# Fitting a minibinder to a Roadblock/LAMTOR2 domain protein

The target is a Roadblock/LAMTOR2 domain-containing protein from Nitrosotalea, and the sequence used here may be just one domain of it.

Target sequence: MQIGLKSLQNFESGSHSPEIFEPVCNMILNLDSNIRFVGVMNNKGKLLTASVKKGVRTFITPQDQEMLLMEIALGVRMRKEHDPQLGPVNFTISYGHKMVSMNFPLDDEILCVSAEKKIDLVAIPFLILQLLEAELHKKEVDDKKNLEQEHV

The starting binder, a minibinder of 75 residues: MAKKKISELTIEDVNKDGERFFVEVDNDDGDPAIFYFYFDLKNGYFKLTMSMNDSSAIEDARDVLRKFVEKVLKL

The predicted pose of the binder on its target:
Amino acid sequence: MQIGLKSLQNFESGSHSPEIFEPVCNMILNLDSNIRFVGVMNNKGKLLTASVKKGVRTFITPQDQEMLLMEIALGVRMRKEHDPQLGPVNFTISYGHKMVSMNFPLDDEILCVSAEKKIDLVAIPFLILQLLEAELHKKEVDDKKNLEQEHV
Amino acid sequence: MAKKKISELTIEDVNKDGERFFVEVDNDDGDPAIFYFYFDLKNGYFKLTMSMNDSSAIEDARDVLRKFVEKVLKL
């Protein structure tokens, strides 16, 4: 099952409030001390929310970060054109000279994680997948329940 | 792009510059998880992408990644 779903309970609005993702970003940031940054961006590369480890210095300027996020968003959108043949992407890991990045495509958003290189490359991405499925499904159920309460 | 089983991967395969390949993770239920790898270990990086159609392969996919990281990357 793909993370970031259109469930049976649909608003069909096509957009989510940044507040939906704030708890999830905080939970992910606290999964491991090697995680430096967790953010959710829309499909245009604009951050909706982010959680940053206290005291962590960035390696790039805010302008360069904005450009990198836009590149990730473009790559995710281009890859989705191949989902019929290759299946949807659950995550991508980029292991670099200074750090690890992990990207988790959602329906209309992308969750981005930045971590130190000694992070557990196996346990952490799968923990994040399971957390995303649990928390986003839980949020959909809560939203459906609230809508039914308001439908007096 | 070369298709290889995880049991066939060696450290020599990973040490080649610019090699791309994929590994299918089959389970007996028929829906595989797929890893696509790009390696440039001479320059100290790699990239991988994991895809699966449903969560039934999630444990097998994690086990394949664990074996890859431990056996091939030695991490």
């Amino acid at each position: 099952m793909q993370i970031g779903l259109k469930s049976l309970q649909n608003f069909e609005s096509g957009s989510h409030s940044p507040e939906i993702f704030e708890p999830v970003c905080n939970m992910i940031l606290n999964l491991d001390s090697n995680i430096r940054f967790v953010g959710v961006m829309n499909n245009k590369g604009k951050l909706l929310t982010a959680s940053v480890k206290k005291g962590v210095r960035t390696f790039i300027t805010p302008q360069d970060q904005e450009m990198l996020l836009m590149e990730i968003a473009l790559g995710v959108r281009m890859r989705k054109e191949h989902d019929p043949q290759l299946g949807p992407v659950n995550f991508t890991i980029s292991y670099g000279h200074k750090m690890v990045s992990m990207n988790f495509p959602l329906d209309d958003e992308i969750l981005c994680v930045s971590a130190e290189k000694k992070i557990d490359l196996v346990a952490i991405p799968f923990l994040i997948l399971q957390l995303l499925e649990a928390e986003l499904h839980k949020k959909e159920v809560d939203d459906k329940k609230n809508l039914e309460q308001e439908h007096v | 792009m070369a298709k290889k089983k995880i049991s066939e991967l060696t450290i020599e395969d990973v040490n080649k510059d610019g090699e791309r390949f994929f590994v299918e993770v089959d389970n007996d239920d028929g829906d595989p998880a797929i890893f696509y790898f790009y390696f440039d270990l001479k320059n100290g990086y790699f990239k991988l992408t994991m895809s699966m159609n449903d969560s039934s392969a999630i444990e097998d996919a994690r086990d394949v990644l664990r074996k890859f990281v431990e056996k091939v990357l030695k991490l």

The site on the target combines a strand running from Asn90 to Tyr95, the loops on either side, and a helix bearing Val122 and Phe126. The starting binder pairs its third strand with that target strand through backbone hydrogen bonds and rests its second helix against the target helix.

Every structure and binding outcome here comes from computation, and none from experiment. Each mutant is made from the best design so far, called the template, and compared with it. Edited residues always belong to the binder.

## Phenylalanine 35 to tyrosine, serine 51 to glutamate, aspartate 54 to tyrosine and valine 69 to methionine

How would binding shift if the binder took on these edits, spread over two strands, a loop and a helix?

Result: It would likely weaken greatly, and the mutant has no reliable placement on the target. In the template, Ser51 hydrogen-bonds to the backbone of target Pro88 and Val69 rests on target Val122. Phe35 only grazes target Phe126, and Asp54 has no lasting contact. Longer side chains at 51 and 69 may crowd the interface, but no single edit can be blamed.

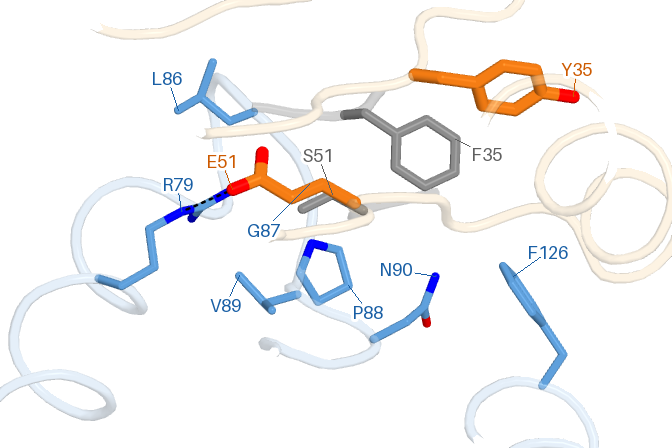
Serine 51 to glutamate and phenylalanine 35 to tyrosine near target Arg79, Pro88 and Phe126, with old side chains gray, new ones orange and target residues blue. Each close-up shows one of several predicted models, with close polar atoms joined by dashes; a bond that most other predictions lack is treated as absent in the text.

## Phenylalanine 46 to methionine, isoleucine 58 to alanine, arginine 66 to glutamate and valine 69 to alanine

Are these edits, one in the third strand and three in the second helix, likely to harm binding?

Result: Yes, likely very harmful, with no dependable model of the complex. The template's Phe46 lies against target Tyr95, Ile58 against target Phe126, and Arg66 and Val69 against target Val122. Removing so much packing at once plausibly loosens both strand and helix.

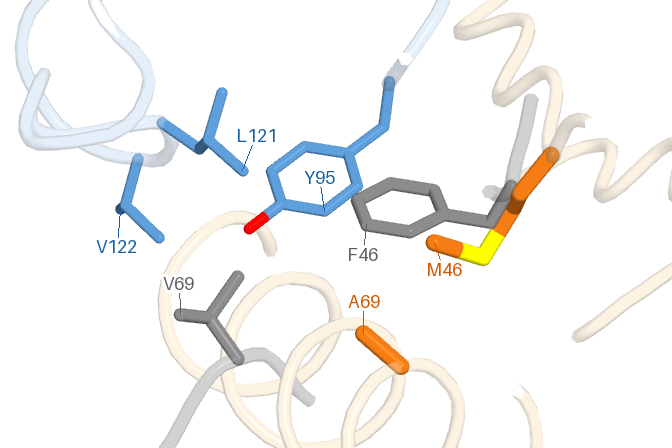
Phenylalanine 46 to methionine and valine 69 to alanine, with target Tyr95, Leu121 and Val122.

## Phenylalanine 46 to glutamate

Assuming this third-strand mutant were built, would it be expected to beat the template at binding the target?

Result: Probably not; it would fall short, and its position on the target is uncertain. Phe46 both hydrogen-bonds to the backbone of target Tyr95 and packs against that residue. Glutamate can still offer the backbone bond, so the likely cost is trading a large nonpolar ring for a charge that prefers water.

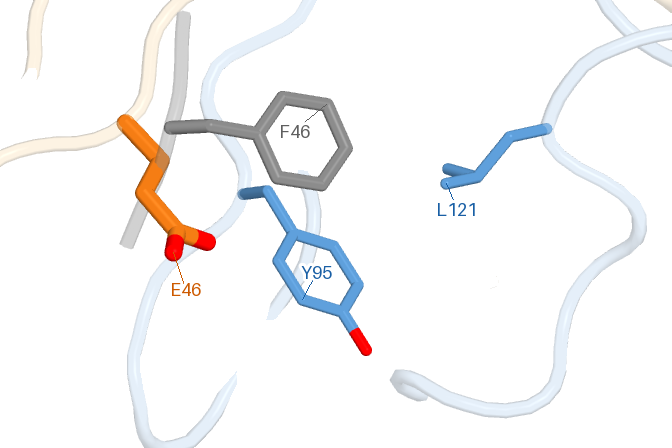
Phenylalanine 46 to glutamate, with target Tyr95 and Leu121.

## Phenylalanine 35 to histidine

Would this edit in the second strand hurt how the binder sticks to the target?

Result: Yes, it is predicted to hurt. Phe35 just brushes target Phe126, and His35 keeps no regular contact, although binder Leu65 newly reaches target Phe91. These small changes hardly explain the drop. The more polar ring may support the binder's own fold less well.

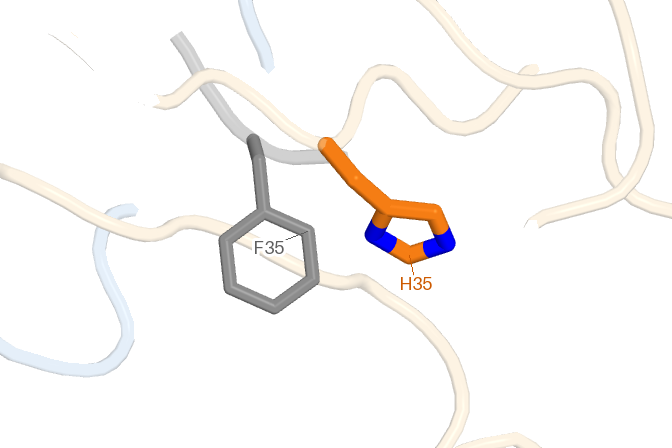
Phenylalanine 35 to histidine, with the old binder laid onto the new pose and no target residue close enough to draw.

## Phenylalanine 46 to proline

Would you expect this edit in the third strand to destabilise the complex?

Result: Yes, the complex is likely much less stable, and no trustworthy arrangement emerges. Proline lacks a backbone NH and fits poorly in strands. It probably disrupts the pairing with target Tyr95 as well as removing the ring, which would explain why it fares worse than glutamate.

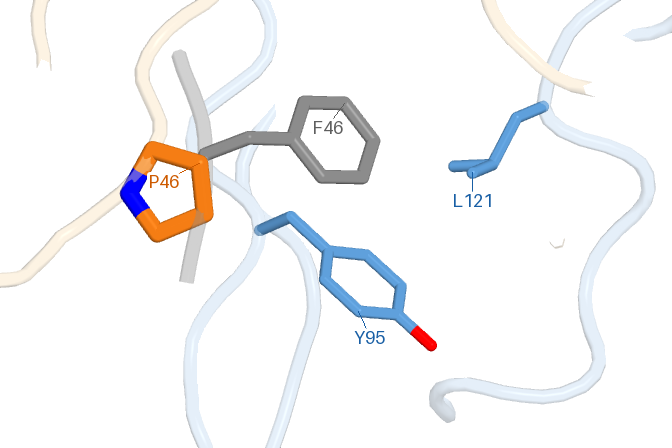
Phenylalanine 46 to proline, with target Tyr95 and Leu121.

## Leucine 65 to isoleucine

How would binding shift if the binder took on this edit in its second helix?

Result: It would probably not shift. Ile65 keeps leucine's contacts with target Val122 and Phe126 and adds Phe91. Binder Tyr36 also settles against target Leu86, and binder Arg62 against Val122, without a net gain. This nonpolar patch seems to accept either shape, and the template keeps Leu65.

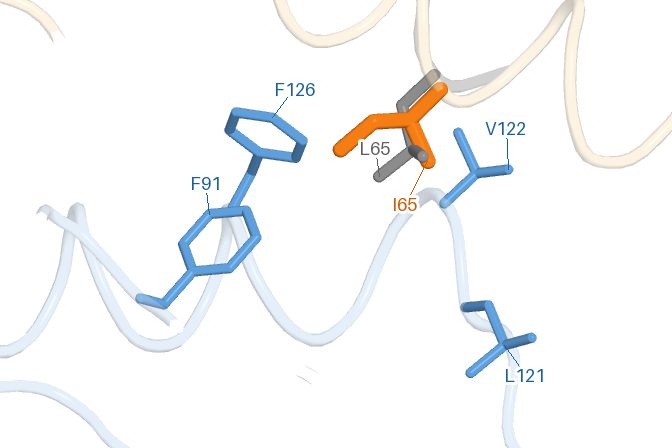
Leucine 65 to isoleucine, with target Phe91, Leu121, Val122 and Phe126.

## Tyrosine 36 to isoleucine

Is this edit in the second strand likely to harm binding?

Result: No, it is likely beneficial, and this mutant becomes the template. Ile36, like the tyrosine, only skims target Leu86, so the visible changes lie elsewhere. Binder Ile34 now packs against Leu86, and binder Met52 forms a backbone-to-backbone hydrogen bond with target Pro88 as Ser51 loses its own bond there. A smaller, strand-favoring side chain may let the binder's sheet sit better against this target loop.

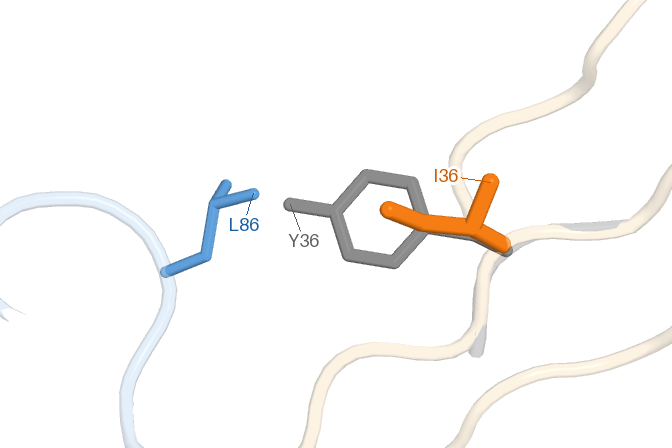
Tyrosine 36 to isoleucine, with target Leu86.

## Asparagine 43 to glutamate

If this loop mutant were built, would it be expected to outdo the new template at binding?

Result: Probably not; it is predicted to bind less well. Asn43 is barely in reach of target His97 in the template, while Glu43 makes a backbone hydrogen bond to it. At the far end of the paired strand, however, binder Met52 loses its bond to target Pro88. A gain at one end may come with a poorer fit at the other.

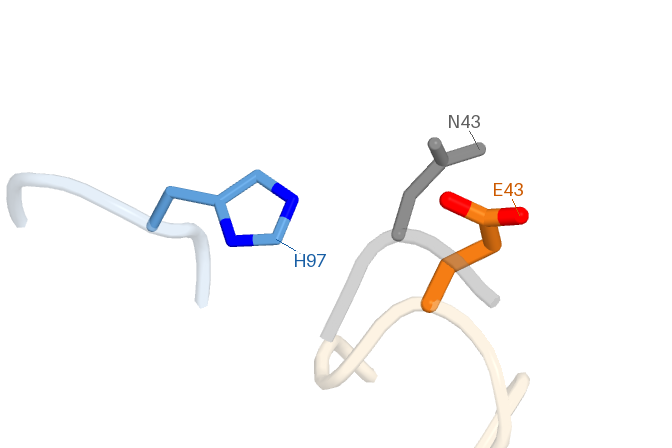
Asparagine 43 to glutamate, with target His97.

## Leucine 48 to asparagine

Would this edit in the middle of the third strand hurt the binder's hold on the target?

Result: Yes, it is predicted to hurt badly, leaving no credible bound position. Leu48 lies against target Phe91 and Ile93 and pairs with the Ile93 backbone. Asparagine is similar in size but polar, and those hydrophobic neighbors probably leave its amide without hydrogen-bond partners.

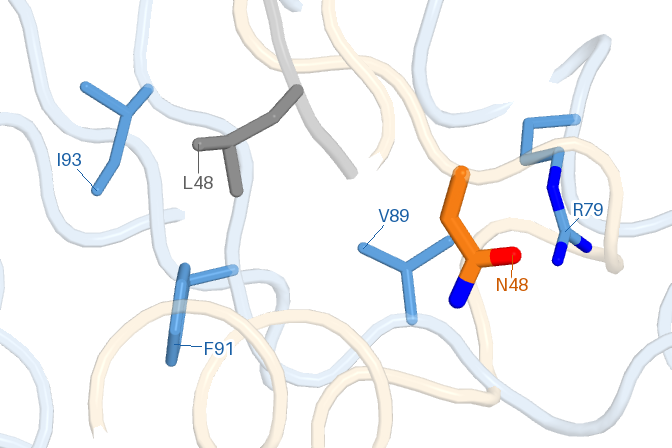
Leucine 48 to asparagine, with the mutant laid onto the earlier design's pose beside target Phe91 and Ile93.

## Asparagine 53 to valine

Would you expect this edit in the loop after the third strand to destabilise the complex?

Result: Yes, the complex is likely destabilised. Asn53 lightly touches target Gly87 and Pro88, whereas Val53 makes no consistent contact. The bond to Pro88 passes from binder Met52 back to Ser51, and binder Leu75 leaves target Tyr95. Asparagine adopts turn shapes that branched valine resists, so the loop may be reshaped.

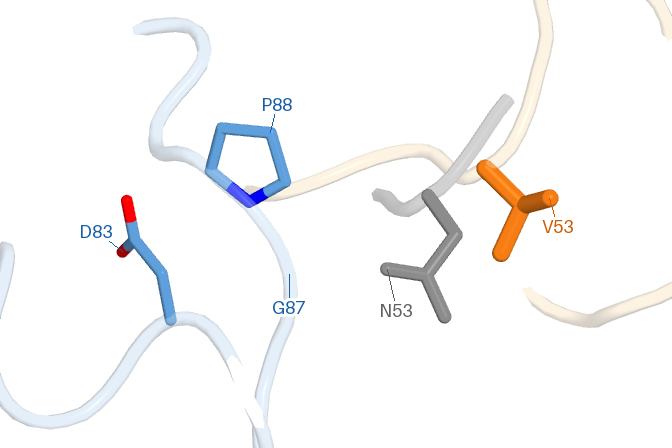
Asparagine 53 to valine, with target Asp83, Gly87 and Pro88.

## Phenylalanine 46 to tyrosine, lysine 47 to methionine, leucine 48 to arginine and methionine 52 to phenylalanine

How would binding change with these edits in and just beyond the third strand?

Result: It would likely weaken sharply, and the binder cannot be placed with confidence. All four positions meet the target in the template: Phe46 at Tyr95, Lys47 at Thr92, Leu48 at Phe91 and Ile93, and Met52 at Pro88 and Asn90. Given the asparagine result, a charged arginine at 48 is a reasonable suspect, though its effect is not isolated.

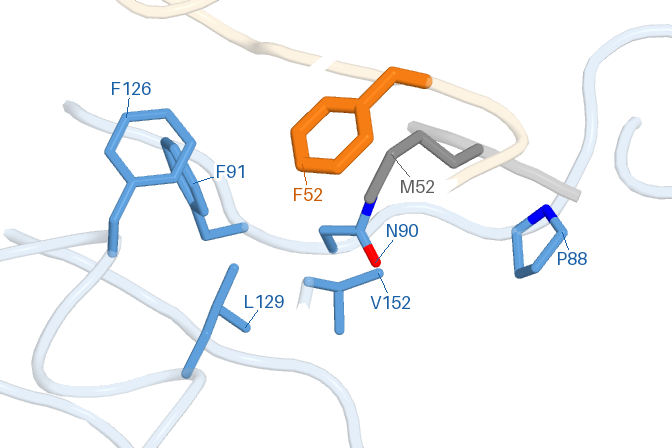
Methionine 52 to phenylalanine, with target Pro88, Asn90, Phe91, Phe126 and Leu129.

## Leucine 75 to glutamate

Is this edit at the binder's C-terminus likely to harm binding?

Result: No, it is likely neutral, and the template keeps Leu75. Glu75 gives up leucine's packing against target Tyr95, but binder Leu73 takes over there and binder Val69 reaches target Leu121, which may compensate. The bond from binder Met52 to target Pro88 also disappears, so losing it does not always mean weaker predicted binding.

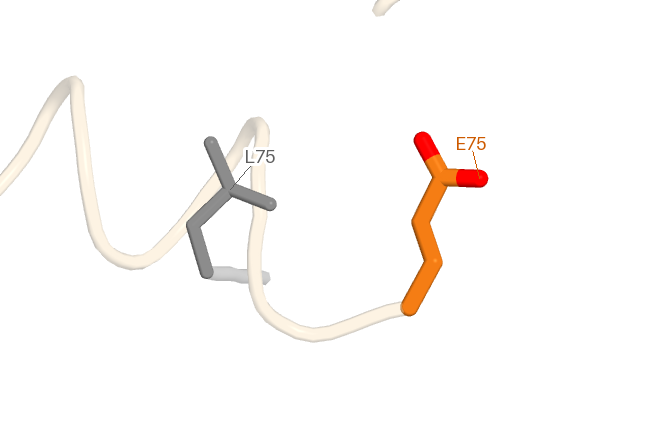
Leucine 75 to glutamate, with the old binder laid onto the new pose and no target residue near enough to show.

## Isoleucine 34 to valine

Assuming this second-strand mutant were built, would it be predicted to bind better than the template?

Result: Probably not; it is expected to fall behind. Ile34 packs against target Leu86, and Val34 has no stable contact with the target. Valine is just one carbon smaller, but that extra reach appears necessary to meet the leucine.

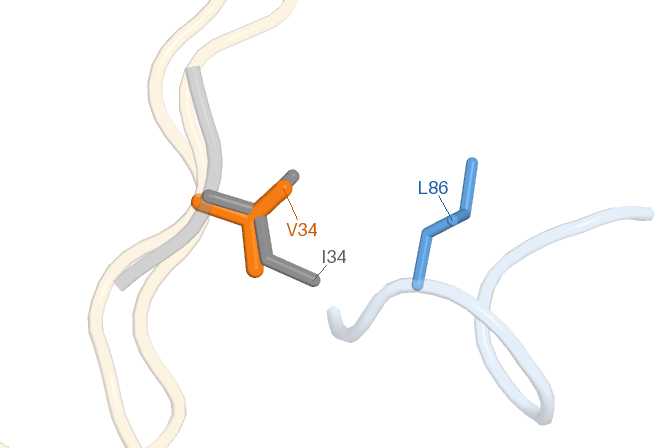
Isoleucine 34 to valine, with target Leu86.

## Leucine 65 to lysine

Would this edit in the second helix hurt how the binder sticks?

Result: Yes, it is predicted to hurt severely, and no convincing complex is found. Leu65 sits against target Val122 and Phe126. Isoleucine is tolerated here, so the trouble is probably the cost of burying lysine's charge in a nonpolar patch.

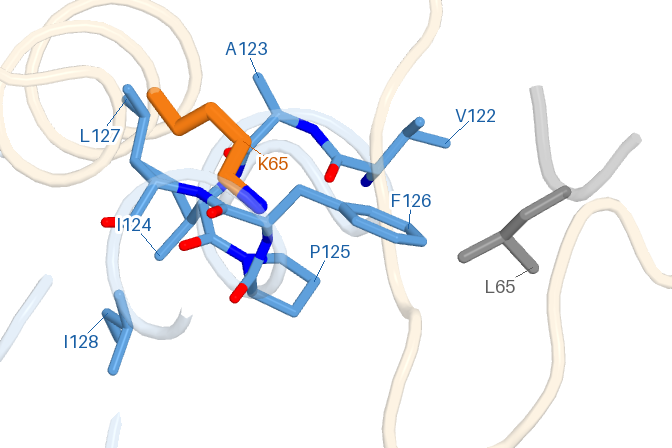
Leucine 65 to lysine, with the mutant laid onto the earlier design's pose beside the target stretch from Val122 to Ile128.

## Arginine 62 to alanine

Would you expect this edit in the second helix to make the complex less stable?

Result: Yes, stability likely falls. Ala62 still touches target Phe126, as Arg62 does, while binder Met52 loses its bond to target Pro88. The contacts give only a partial explanation, but arginine's long side chain may cover the ring more fully than a methyl group can.

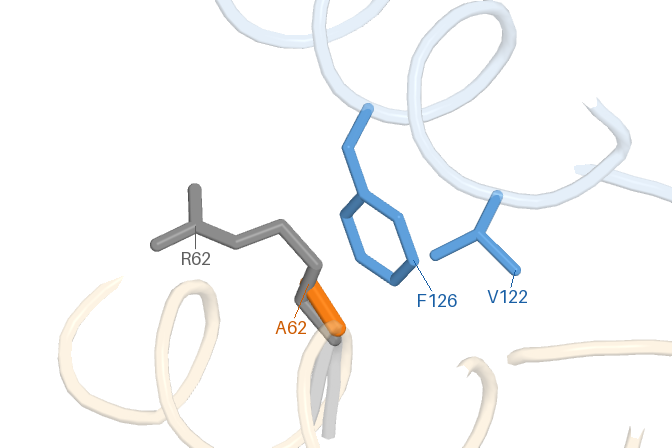
Arginine 62 to alanine, with target Val122 and Phe126.

## Isoleucine 34 to lysine, phenylalanine 46 to tyrosine, leucine 48 to aspartate and threonine 49 to asparagine

How would binding shift if the binder took on these edits in its second and third strands?

Result: It would likely weaken a great deal, with no well-defined placement. The edits put charges where Ile34 meets target Leu86 and where Leu48 meets target Phe91 and Ile93. They also alter Phe46, beside target Tyr95, and Thr49, which touches target Val89 and hydrogen-bonds to Thr92. The charges probably suit these hydrophobic surfaces poorly, but the individual effects cannot be separated.

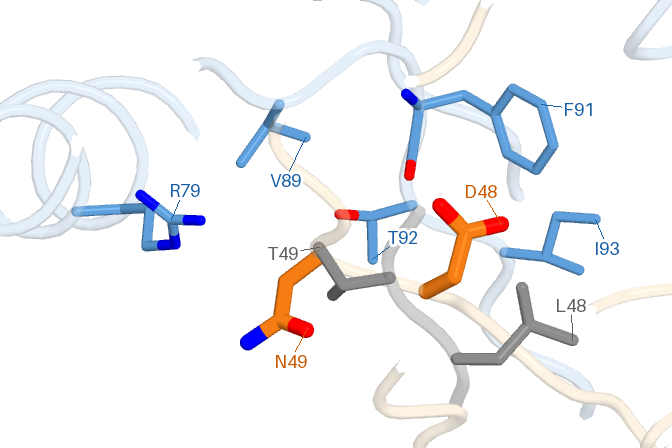
Threonine 49 to asparagine and leucine 48 to aspartate, with the mutant laid onto the earlier design's pose beside target Val89, Phe91, Thr92 and Ile93.

## Isoleucine 58 to tyrosine

Is this edit in the second helix likely to harm binding?

Result: Yes, it is likely harmful. Tyr58 retains isoleucine's contact with target Phe126, adds packing against Leu129 and Glu133, and hydrogen-bonds to Asn90 and Glu133. Binder Arg66 gains a salt bridge to target Asp120, and the bond to target Pro88 moves from binder Met52 to Ser51. These richer contacts do not account for the decline. Perhaps accommodating the hydroxyl nudges the binder out of its best position.

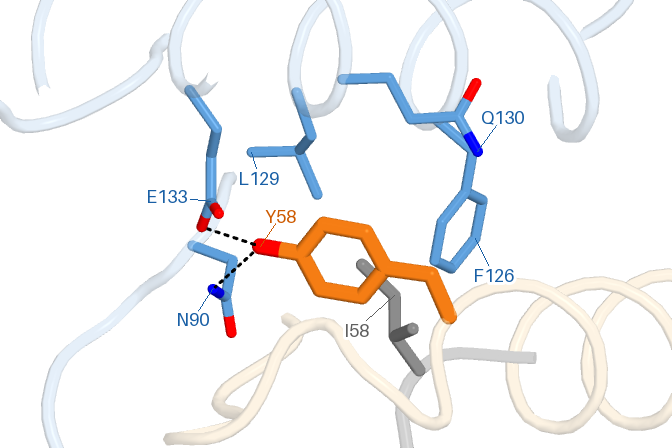
Isoleucine 58 to tyrosine, with target Asn90, Phe126, Leu129 and Glu133.

## Serine 7 to glutamine, lysine 47 to glutamate, methionine 52 to alanine and isoleucine 58 to phenylalanine

Assuming this mutant were built, with edits in two loops, the third strand and the second helix, would it be expected to beat the template?

Result: Most likely, yes, and all four edits are carried forward. Phe58 extends the packing from target Phe126 to Asn90 and Leu129. Glu47 hydrogen-bonds to target Ser94, where Lys47 rested on Thr92. Ala52 keeps the backbone bonds to target Pro88 and Asn90, and position 7 still has no persistent contact. Binder Arg66 forms a salt bridge with target Asp120, as it does in the less successful Tyr58 mutant. A ring without a hydroxyl may suit position 58, but the credit belongs to the set.

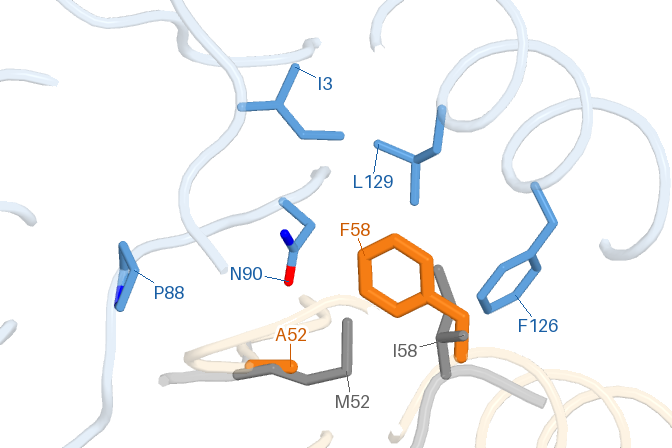
Methionine 52 to alanine and isoleucine 58 to phenylalanine, with target Pro88, Asn90, Phe126 and Leu129.

## The best design and what the target wants

That last mutant is the best overall. It carries tyrosine 36 to isoleucine plus the four edits just described, has a confidently modelled interface, and is predicted to bind far better than the starting binder.

Final sequence: MAKKKIQELTIEDVNKDGERFFVEVDNDDGDPAIFIFYFDLKNGYFELTMSANDSSAFEDARDVLRKFVEKVLKL

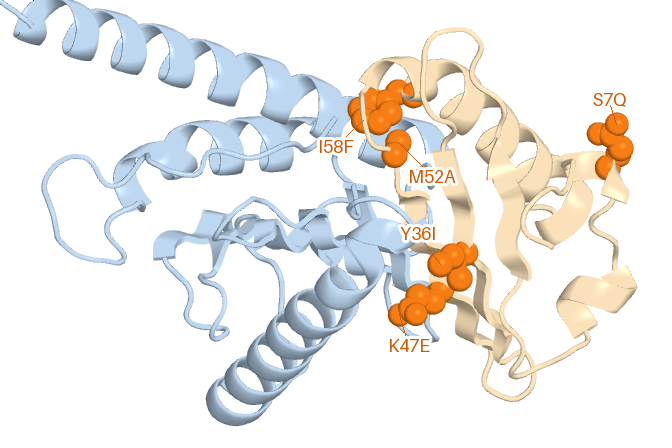
The whole final complex, with the target pale blue, the binder pale orange and side chains that differ from the start as orange spheres.

The predictions favor a binder strand that pairs with the target from Pro88 to Tyr95. Binder Phe46, Leu48 and Met50 supply backbone hydrogen bonds and large nonpolar side chains against target Tyr95, Ile93 and Phe91. Between them, polar Glu47 and Thr49 bond to target Ser94 and Thr92, while position 52 bonds through its backbone and can be small. Beside target Leu86, the favored arrangement is isoleucine at both binder positions 34 and 36.

On the binder's helix, the predictions favor covering target Val122 and Phe126, with leucine or isoleucine at 65, valine at 69 and the long Arg62. Phe58 and the salt bridge from Arg66 to target Asp120 belong to the best design, though neither is shown to help alone.

The predictions argue against glutamate or proline at binder position 46, a polar side chain at 48, a charge at 65, and shortening 34 or 62. They also disfavor His35, Glu43, Val53 and Tyr58 in the binder. On this target, extra contacts alone do not guarantee better predicted binding.